# Nanobody variants against Cryptochrome DASH

The target was the photolyase/cryptochrome alpha/beta domain of Cryptochrome DASH from Synechocystis sp.

Target sequence: PTVLVWFRNDLRLHDHEPLHRALKSGLAITAVYCYDPRQFAQTHQGFAKTGPWRSNFLQQSVQNLAESLQKVGNKLLVTTGLPEQVIPQIAKQINAKTIYYHREVTQEELDVERNLVKQLTILGIEAKGYWGSTL

Starting nanobody: EVQLLESGGGEVQPGGSLRLSCAASGFTDGPYIDSWYRQAPGKQREWVSVIDSSGTTSYAESVKGRFTISRDNAKNTLYLQMSSLRAEDTAVYYCVRMPQNVYSEVGPPPPYWGQGTLVTVKP

Folding the sequences together gives this model.
Amino acid sequence: PTVLVWFRNDLRLHDHEPLHRALKSGLAITAVYCYDPRQFAQTHQGFAKTGPWRSNFLQQSVQNLAESLQKVGNKLLVTTGLPEQVIPQIAKQINAKTIYYHREVTQEELDVERNLVKQLTILGIEAKGYWGSTL
Amino acid sequence: EVQLLESGGGEVQPGGSLRLSCAASGFTDGPYIDSWYRQAPGKQREWVSVIDSSGTTSYAESVKGRFTISRDNAKNTLYLQMSSLRAEDTAVYYCVRMPQNVYSEVGPPPPYWGQGTLVTVKP
Repeated sequence: PTVLVWFRNDLRLHDHEPLHRALKSGLAITAVYCYDPRQFAQTHQGFAKTGPWRSNFLQQSVQNLAESLQKVGNKLLVTTGLPEQVIPQIAKQINAKTIYYHREVTQEELDVERNLVKQLTILGIEAKGYWGSTL
Repeated sequence: EVQLLESGGGEVQPGGSLRLSCAASGFTDGPYIDSWYRQAPGKQREWVSVIDSSGTTSYAESVKGRFTISRDNAKNTLYLQMSSLRAEDTAVYYCVRMPQNVYSEVGPPPPYWGQGTLVTVKP
């Protein structure tokens, strides 16, 4: 059995509550990041002709996370899609017991989380969302 | 050579309807995630709607209940049915396709963009 840590806007290892909780499980960890087209439009990053340096910043942040994970013997899986569809599919494929993630606060991201949890429940996979230190 | 070609734009009165089409050619089998974006005069480009390889859709809050994205895989065509159009919907609309894959590369796959089709909703 394995567990999945879904990285979202929290693209760092320091003070990362979902990662700390996943480590306490004692199970093998699969780390995943999903490029969501809906988030790219909000920042005008990445795929837009007019925002290449913002795309470079996001890509560099994902690269830095991947390098940090490699230093501790892990890998970052990267995908593109709607997280509420792709993350449960990956979790099923790796036979994950639990998904750990940082909770977000906007209505759009709460809707993503709600739909994700519905899919995980159907698959019998536990969802554990954590609030960050945003105060 | 891959190509996305939008059509169906034009002038319409407030409250009217239009259907945009995006013909895709030269693409391999997929899977793909397809989107509509728009850019109003003097504004930055914004996301409008998305349909993933499984058919799951999502919409920007400003268009929910008025716009419907769909795809006909046999015709390789993406659609945007627009209704209850408002002046604020005036924009060039772009069709966007990107591969939907799980991979170890840390950058997103490059998207493919159409040339755009103009929608004008008269005041």

All structures and changes in binding described here were predicted by computation, and none was measured.

1. E105F/P108T/P109H, in CDR3, ranked worse than the starting design. Thr108 kept the proline's contact with target Tyr35 and added Val78, but Phe105 only grazed the surface and His109 found no stable partner. Meanwhile, CDR2 lost contacts with target Arg38 and Gln85, which may have outweighed the gain.

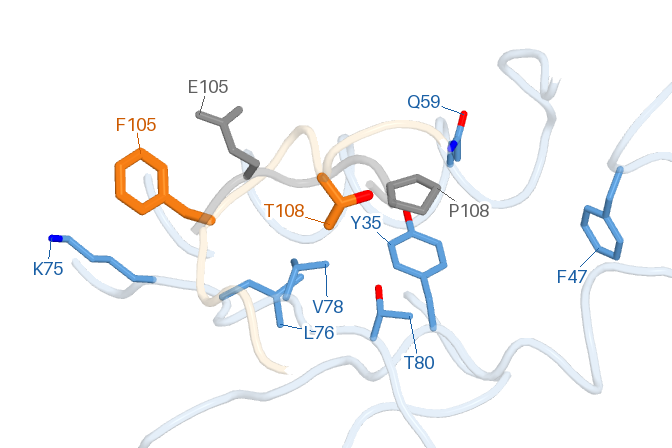
P108T and E105F near target Tyr35 and Val78, with old side chains gray, new ones orange and target residues blue. In every panel, a dashed line is a polar contact in that particular model; the text counts only contacts that most of the models share.

2. S54T/S58E/V102Y was predicted to impair binding relative to the start. In CDR2, Ser58 had hydrogen-bonded to target Arg38, whereas Glu58 lay near target Glu84, suggesting repulsion. The pose shifted, Tyr102 lost the valine's packing against target Thr79 and Ile90, and position 54 remained unengaged.

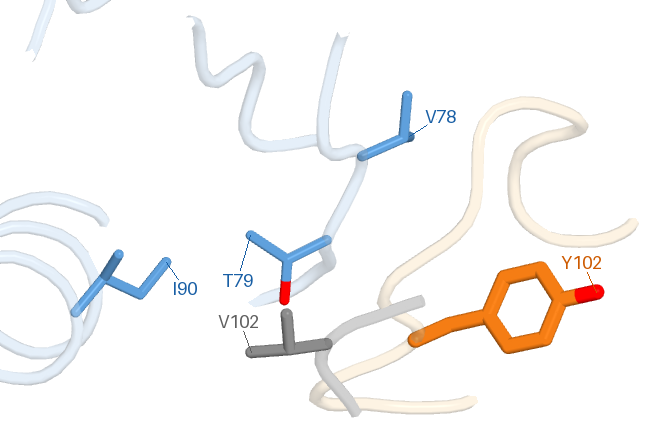
V102Y with target Val78, Thr79 and Ile90.

3. S58R ranked better and became the working design. Arg58 traded the serine's hydrogen bond for a salt bridge to target Glu84, an attraction that apparently outweighed the nearby positive charge of target Arg38. As the pose shifted, binder Tyr37 and Met98 gained contacts with target Phe40.

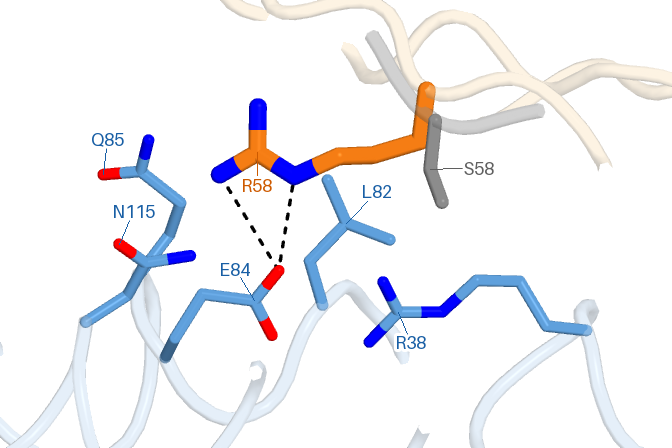
S58R with target Arg38, Leu82 and Glu84.

4. Y103L, in CDR3, ranked worse than the working design. Tyr103 had rested against target Val78 and paired with its backbone. Leu103 reached hydrophobic target residues Val32, Leu77 and Ile90 in an altered pose, but lost that pairing, possibly the greater cost.

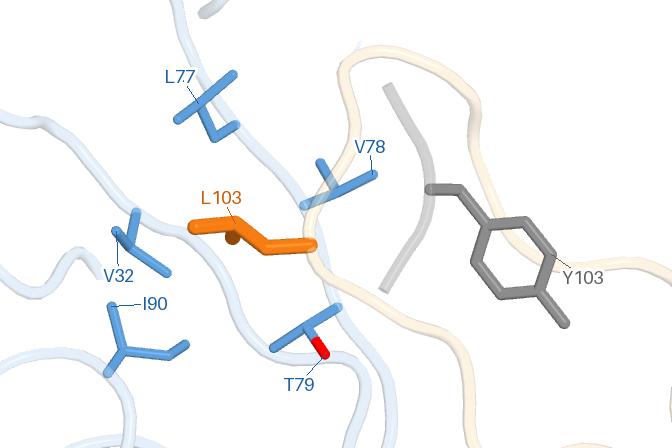
Y103L near target Leu77, Val78 and Ile90, with the old binder overlaid on the new pose.

5. N101V/Y103L/E105T left the ranking about level. Here Leu103 contacted target Leu77 and Ile90 while keeping the backbone bond to Val78, and Val101 added packing against target Thr80. Thr105 made only glancing contact. Binder Ile33 and Val50 lost contacts, perhaps offsetting the gains.

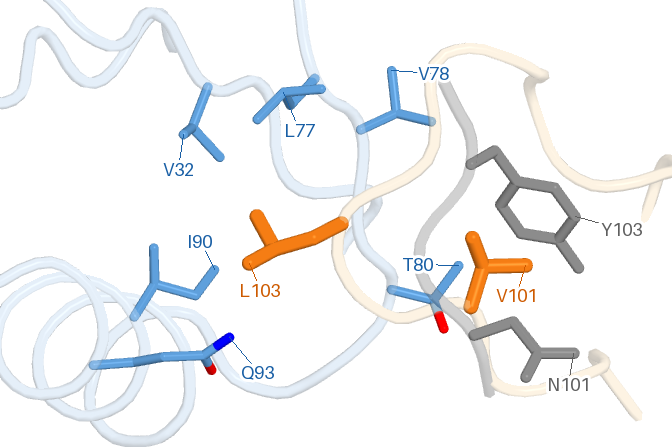
Y103L and N101V near target Leu77 and Thr80, with the old binder overlaid on the new pose.

6. M98S/Q100I/P111F ranked far worse. Met98 had spanned target Phe40 and Thr80, whereas the short serine scarcely reached Thr80. Ile100 lost the glutamine's contact with target Gly81, and Phe111 found new partners in a shifted pose. Lost hydrophobic packing at 98 was a plausible cause, though not an isolated one.

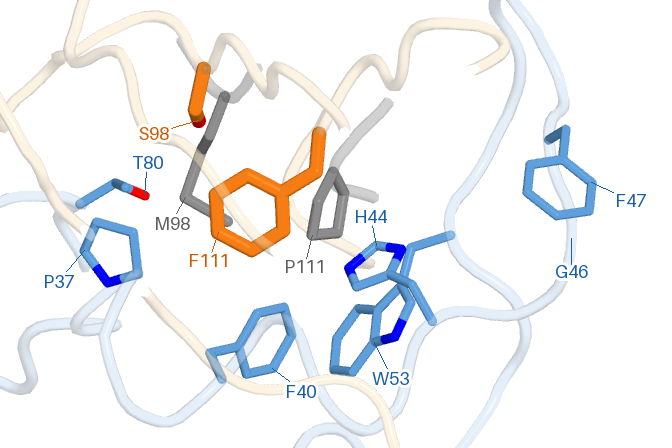
P111F and M98S with target Pro37, Phe40 and Thr80.

7. P99K/Y103L/E105T was predicted to improve binding slightly and was carried forward. Lys99 retained the backbone hydrogen bond to target Thr80, Leu103 moved from target Val78 to Leu77, and Thr105 brushed the surface. Binder Val102 gained backbone bonds to target Thr79 and Thr80, which may have helped, but no single mutation could be credited.

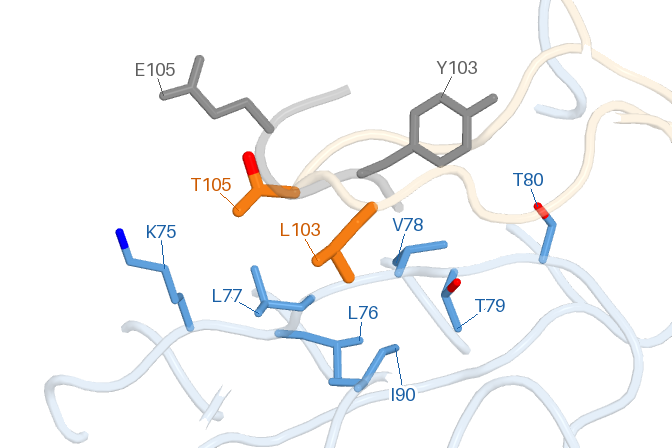
Y103L and E105T with target Lys75, Leu77 and Val78.

8. N101V ranked about the same as the new working design. Valine kept the asparagine's backbone pairing with target Thr80 and added packing against Val78 and Thr80. Main-chain bonding seemed to matter more here than the side chain.

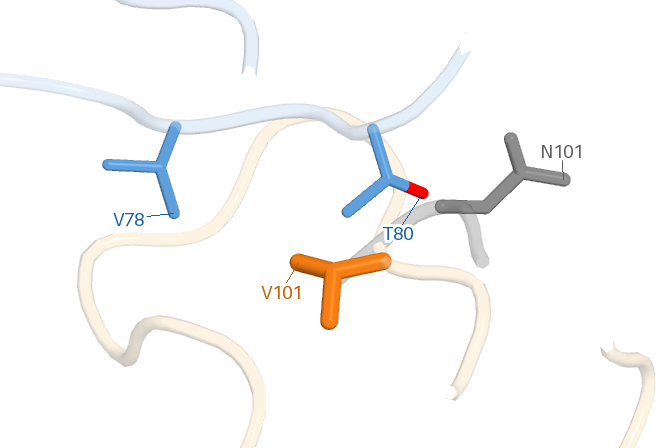
N101V near target Val78 and Thr80, with the old binder overlaid on the new pose.

9. V50F/Q100I/P111L was predicted to impair binding. In CDR2, Phe50 exchanged target Leu82 for Ala41, while Ile100 settled against target Gly81 and Leu82. Leu111 lost the proline's contacts with target Phe40 and Trp53. The pose moved and framework Tyr37 lost its hydrogen bond to target Pro37, suggesting a poorer overall fit.

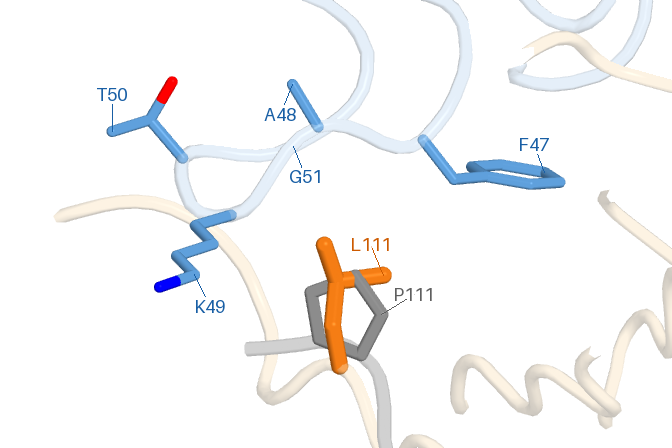
P111L near target Phe47 and Lys49, with the old binder overlaid on the new pose.

10. V102R/T105M/P110M ranked worse. Met105 gained packing against target Lys75 and Leu77, and Met110 left target Trp53 for Phe47 and Gly51. However, binder positions 99, 101 and 102 lost their backbone hydrogen bonds to target Thr80, probably loosening CDR3.

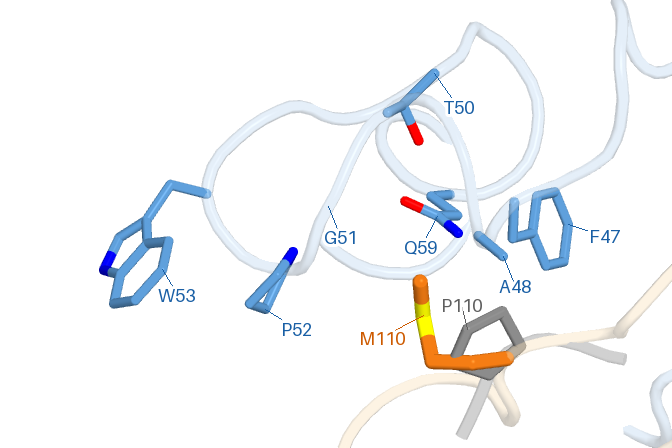
P110M with target Phe47, Gly51 and Trp53.

11. With S104L, predicted binding was impaired. Ser104 had paired with the backbone of target Val78; leucine lay against target Leu77 instead, and binder Val102 lost its bonds to the same strand. Added hydrophobic contact appeared a poor substitute for that pairing.

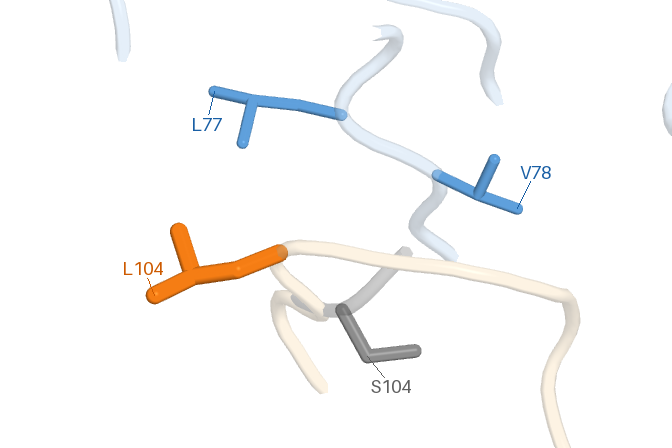
S104L with target Leu77 and Val78.

12. T56W/V102Y/P108F ranked worse. Trp56 added contact with target Glu84, Tyr102 paired with the backbone of target Thr80, and Phe108 extended to target Gln59. These gains did not explain the result, although binder Ile33 and Asp52 lost contact with target Gly81 and Leu82, respectively.

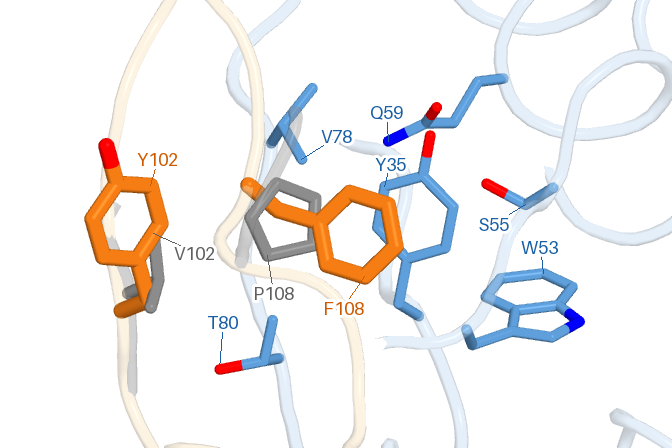
P108F and V102Y with target Tyr35, Gln59 and Thr80.

13. Q100H/L103W/T105I was predicted to impair binding. Trp103 reached beyond target Leu77 to Thr79 and Ile90, while positions 100 and 105 stayed marginal. Binder Val102 lost its backbone bond to target Thr79, so accommodating the large ring may have disturbed the loop.

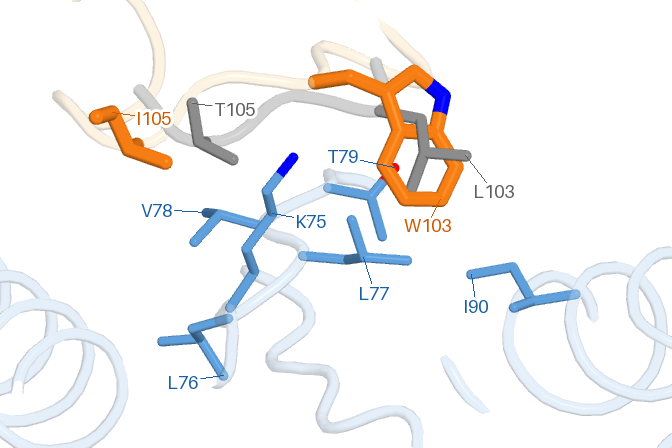
L103W and T105I with target Leu77, Thr79 and Ile90.

14. T56N/P108Y/P111M ranked worse. Asn56 largely lost the threonine's contact with target Leu82, and Tyr108 left target Tyr35 and Thr80 for Pro52 and Gln59. Met111 gained a backbone bond to target Trp53, apparently too little to compensate.

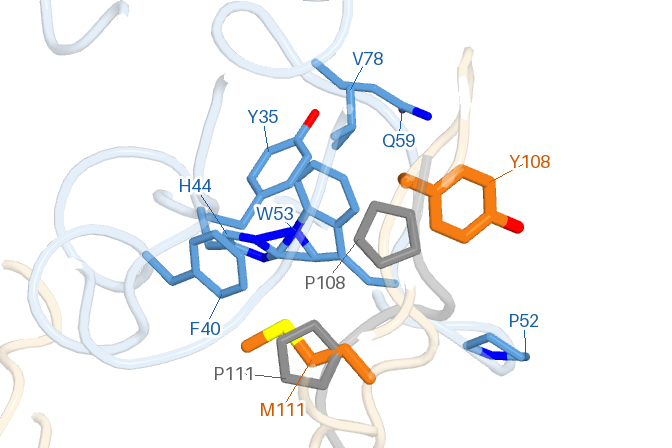
P108Y and P111M with target Tyr35, Phe40 and Trp53.

15. For V102W/T105L/P111M, the prediction was impaired binding. Met111 kept the proline's aromatic partners and bonded to the backbone of target Trp53, and Leu105 met target Lys75. As in trial 10, binder positions 99, 101 and 102 lost hydrogen bonds to target Thr80, a likely cost.

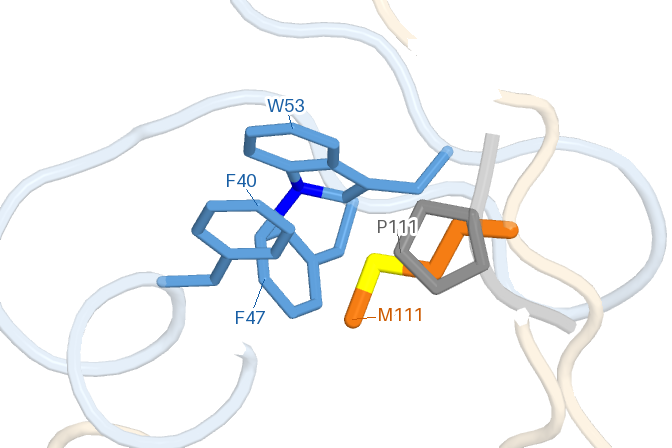
P111M with target Phe40, Phe47 and Trp53.

16. N101V/V102I/G107P ranked slightly better and entered the working design. Gly107 had lacked a stable partner, whereas Pro107 lay against target Gln59 and may have stiffened the loop. Val101 contacted target Val78 and bonded to Thr79 and Thr80, while Ile102 gave up its backbone bonds. Since N101V alone had been neutral, the gain probably required at least one of the other mutations.

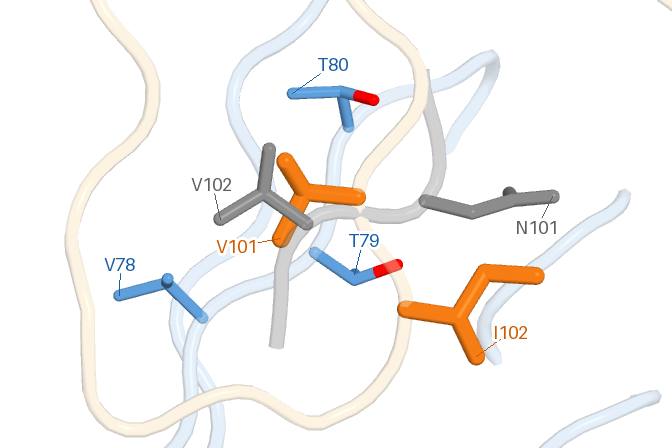
N101V and V102I near target Val78, Thr79 and Thr80, with the old binder overlaid on the new pose.

17. M98W left predicted binding essentially unchanged. Tryptophan kept the methionine's contacts with target Pro37, Phe40 and Thr80 and added Tyr35 and Trp53. Binder Tyr37 lost its hold on target Phe40, perhaps cancelling the benefit.

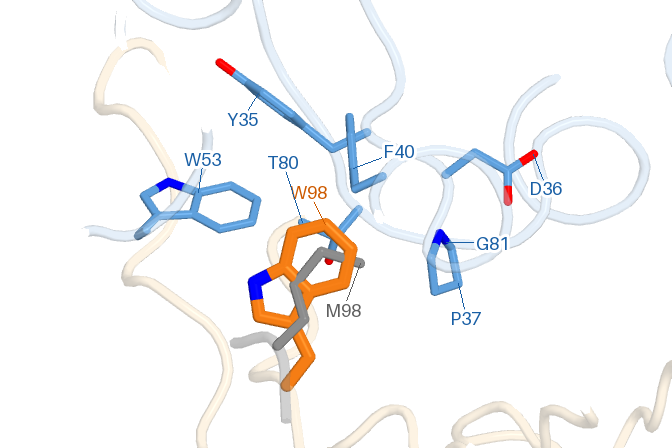
M98W with target Tyr35, Pro37, Phe40 and Trp53.

18. V101Q ranked about level with the working design. Gln101 lost the valine's packing against target Val78 and its main-chain pairing with Thr80, but its backbone still hydrogen-bonded to target Thr79 and Thr80. The position seemed to accept polar and nonpolar side chains alike.

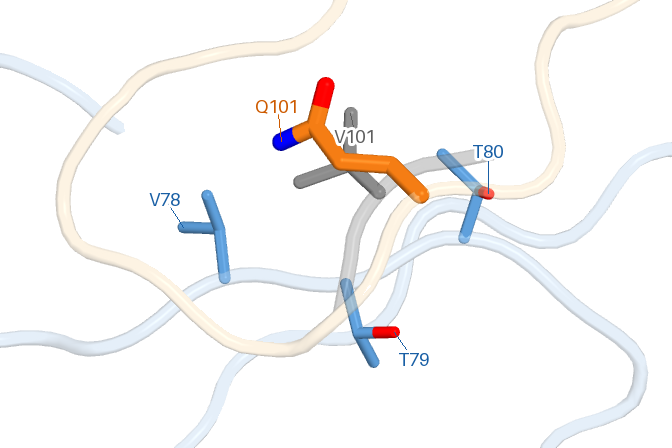
V101Q with target Val78, Thr79 and Thr80.

19. R58E/K99Y/S104V ranked worse. Glu58 replaced the salt bridge to target Glu84 with a like-charge pair, and Tyr99 lost the backbone bond to target Thr80. Val104 preserved pairing with target Val78. Repulsion at 58 would fit trials 2 and 3, although its share was not isolated.

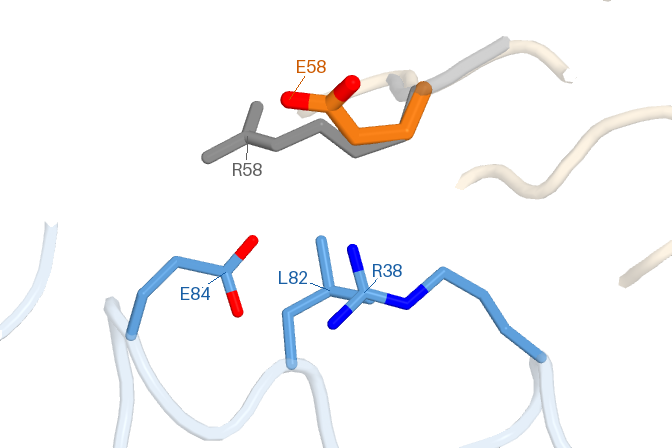
R58E with target Arg38, Leu82 and Glu84.

The best design came from trial 16. It carried S58R/P99K/N101V/V102I/Y103L/E105T/G107P and ranked far better than the start, with a confidently predicted interface.

Final sequence: EVQLLESGGGEVQPGGSLRLSCAASGFTDGPYIDSWYRQAPGKQREWVSVIDSSGTTRYAESVKGRFTISRDNAKNTLYLQMSSLRAEDTAVYYCVRMKQVILSTVPPPPPYWGQGTLVTVKP

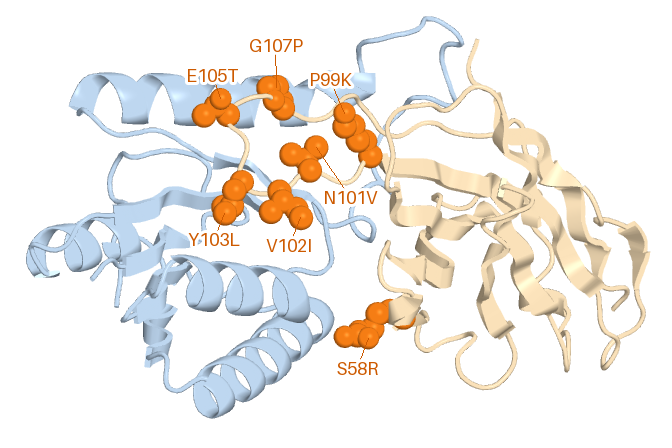
The final complex, with the target pale blue, the binder pale orange and side chains that differ from the start as orange spheres.

The predictions favored a CDR3 whose backbone, at positions 99, 101, 103 and 104, hydrogen-bonded along the target strand from Val78 to Thr80. Around it, the best design placed Leu103 against target Leu77 and Ile90, and prolines 107, 108 and 111 against target Gln59, Tyr35 and Phe40, respectively. A large hydrophobic side chain, methionine or tryptophan, suited binder position 98. Framework aromatics Tyr37 and Trp47, with aliphatic Ile33 and Val50, covered the target loop from Pro37 to Ala41. In CDR2, Thr56 hydrogen-bonded to target Gln85, and the clearest single preference was arginine at 58, facing target Glu84.

The predictions disfavored leucine at binder position 104, as well as combinations containing glutamate at 58, serine at 98, an aromatic or arginine at 102, or replacements for Pro108 or Pro111. Extra bulk generally ranked worse when it came at the expense of hydrogen bonds to the target strand.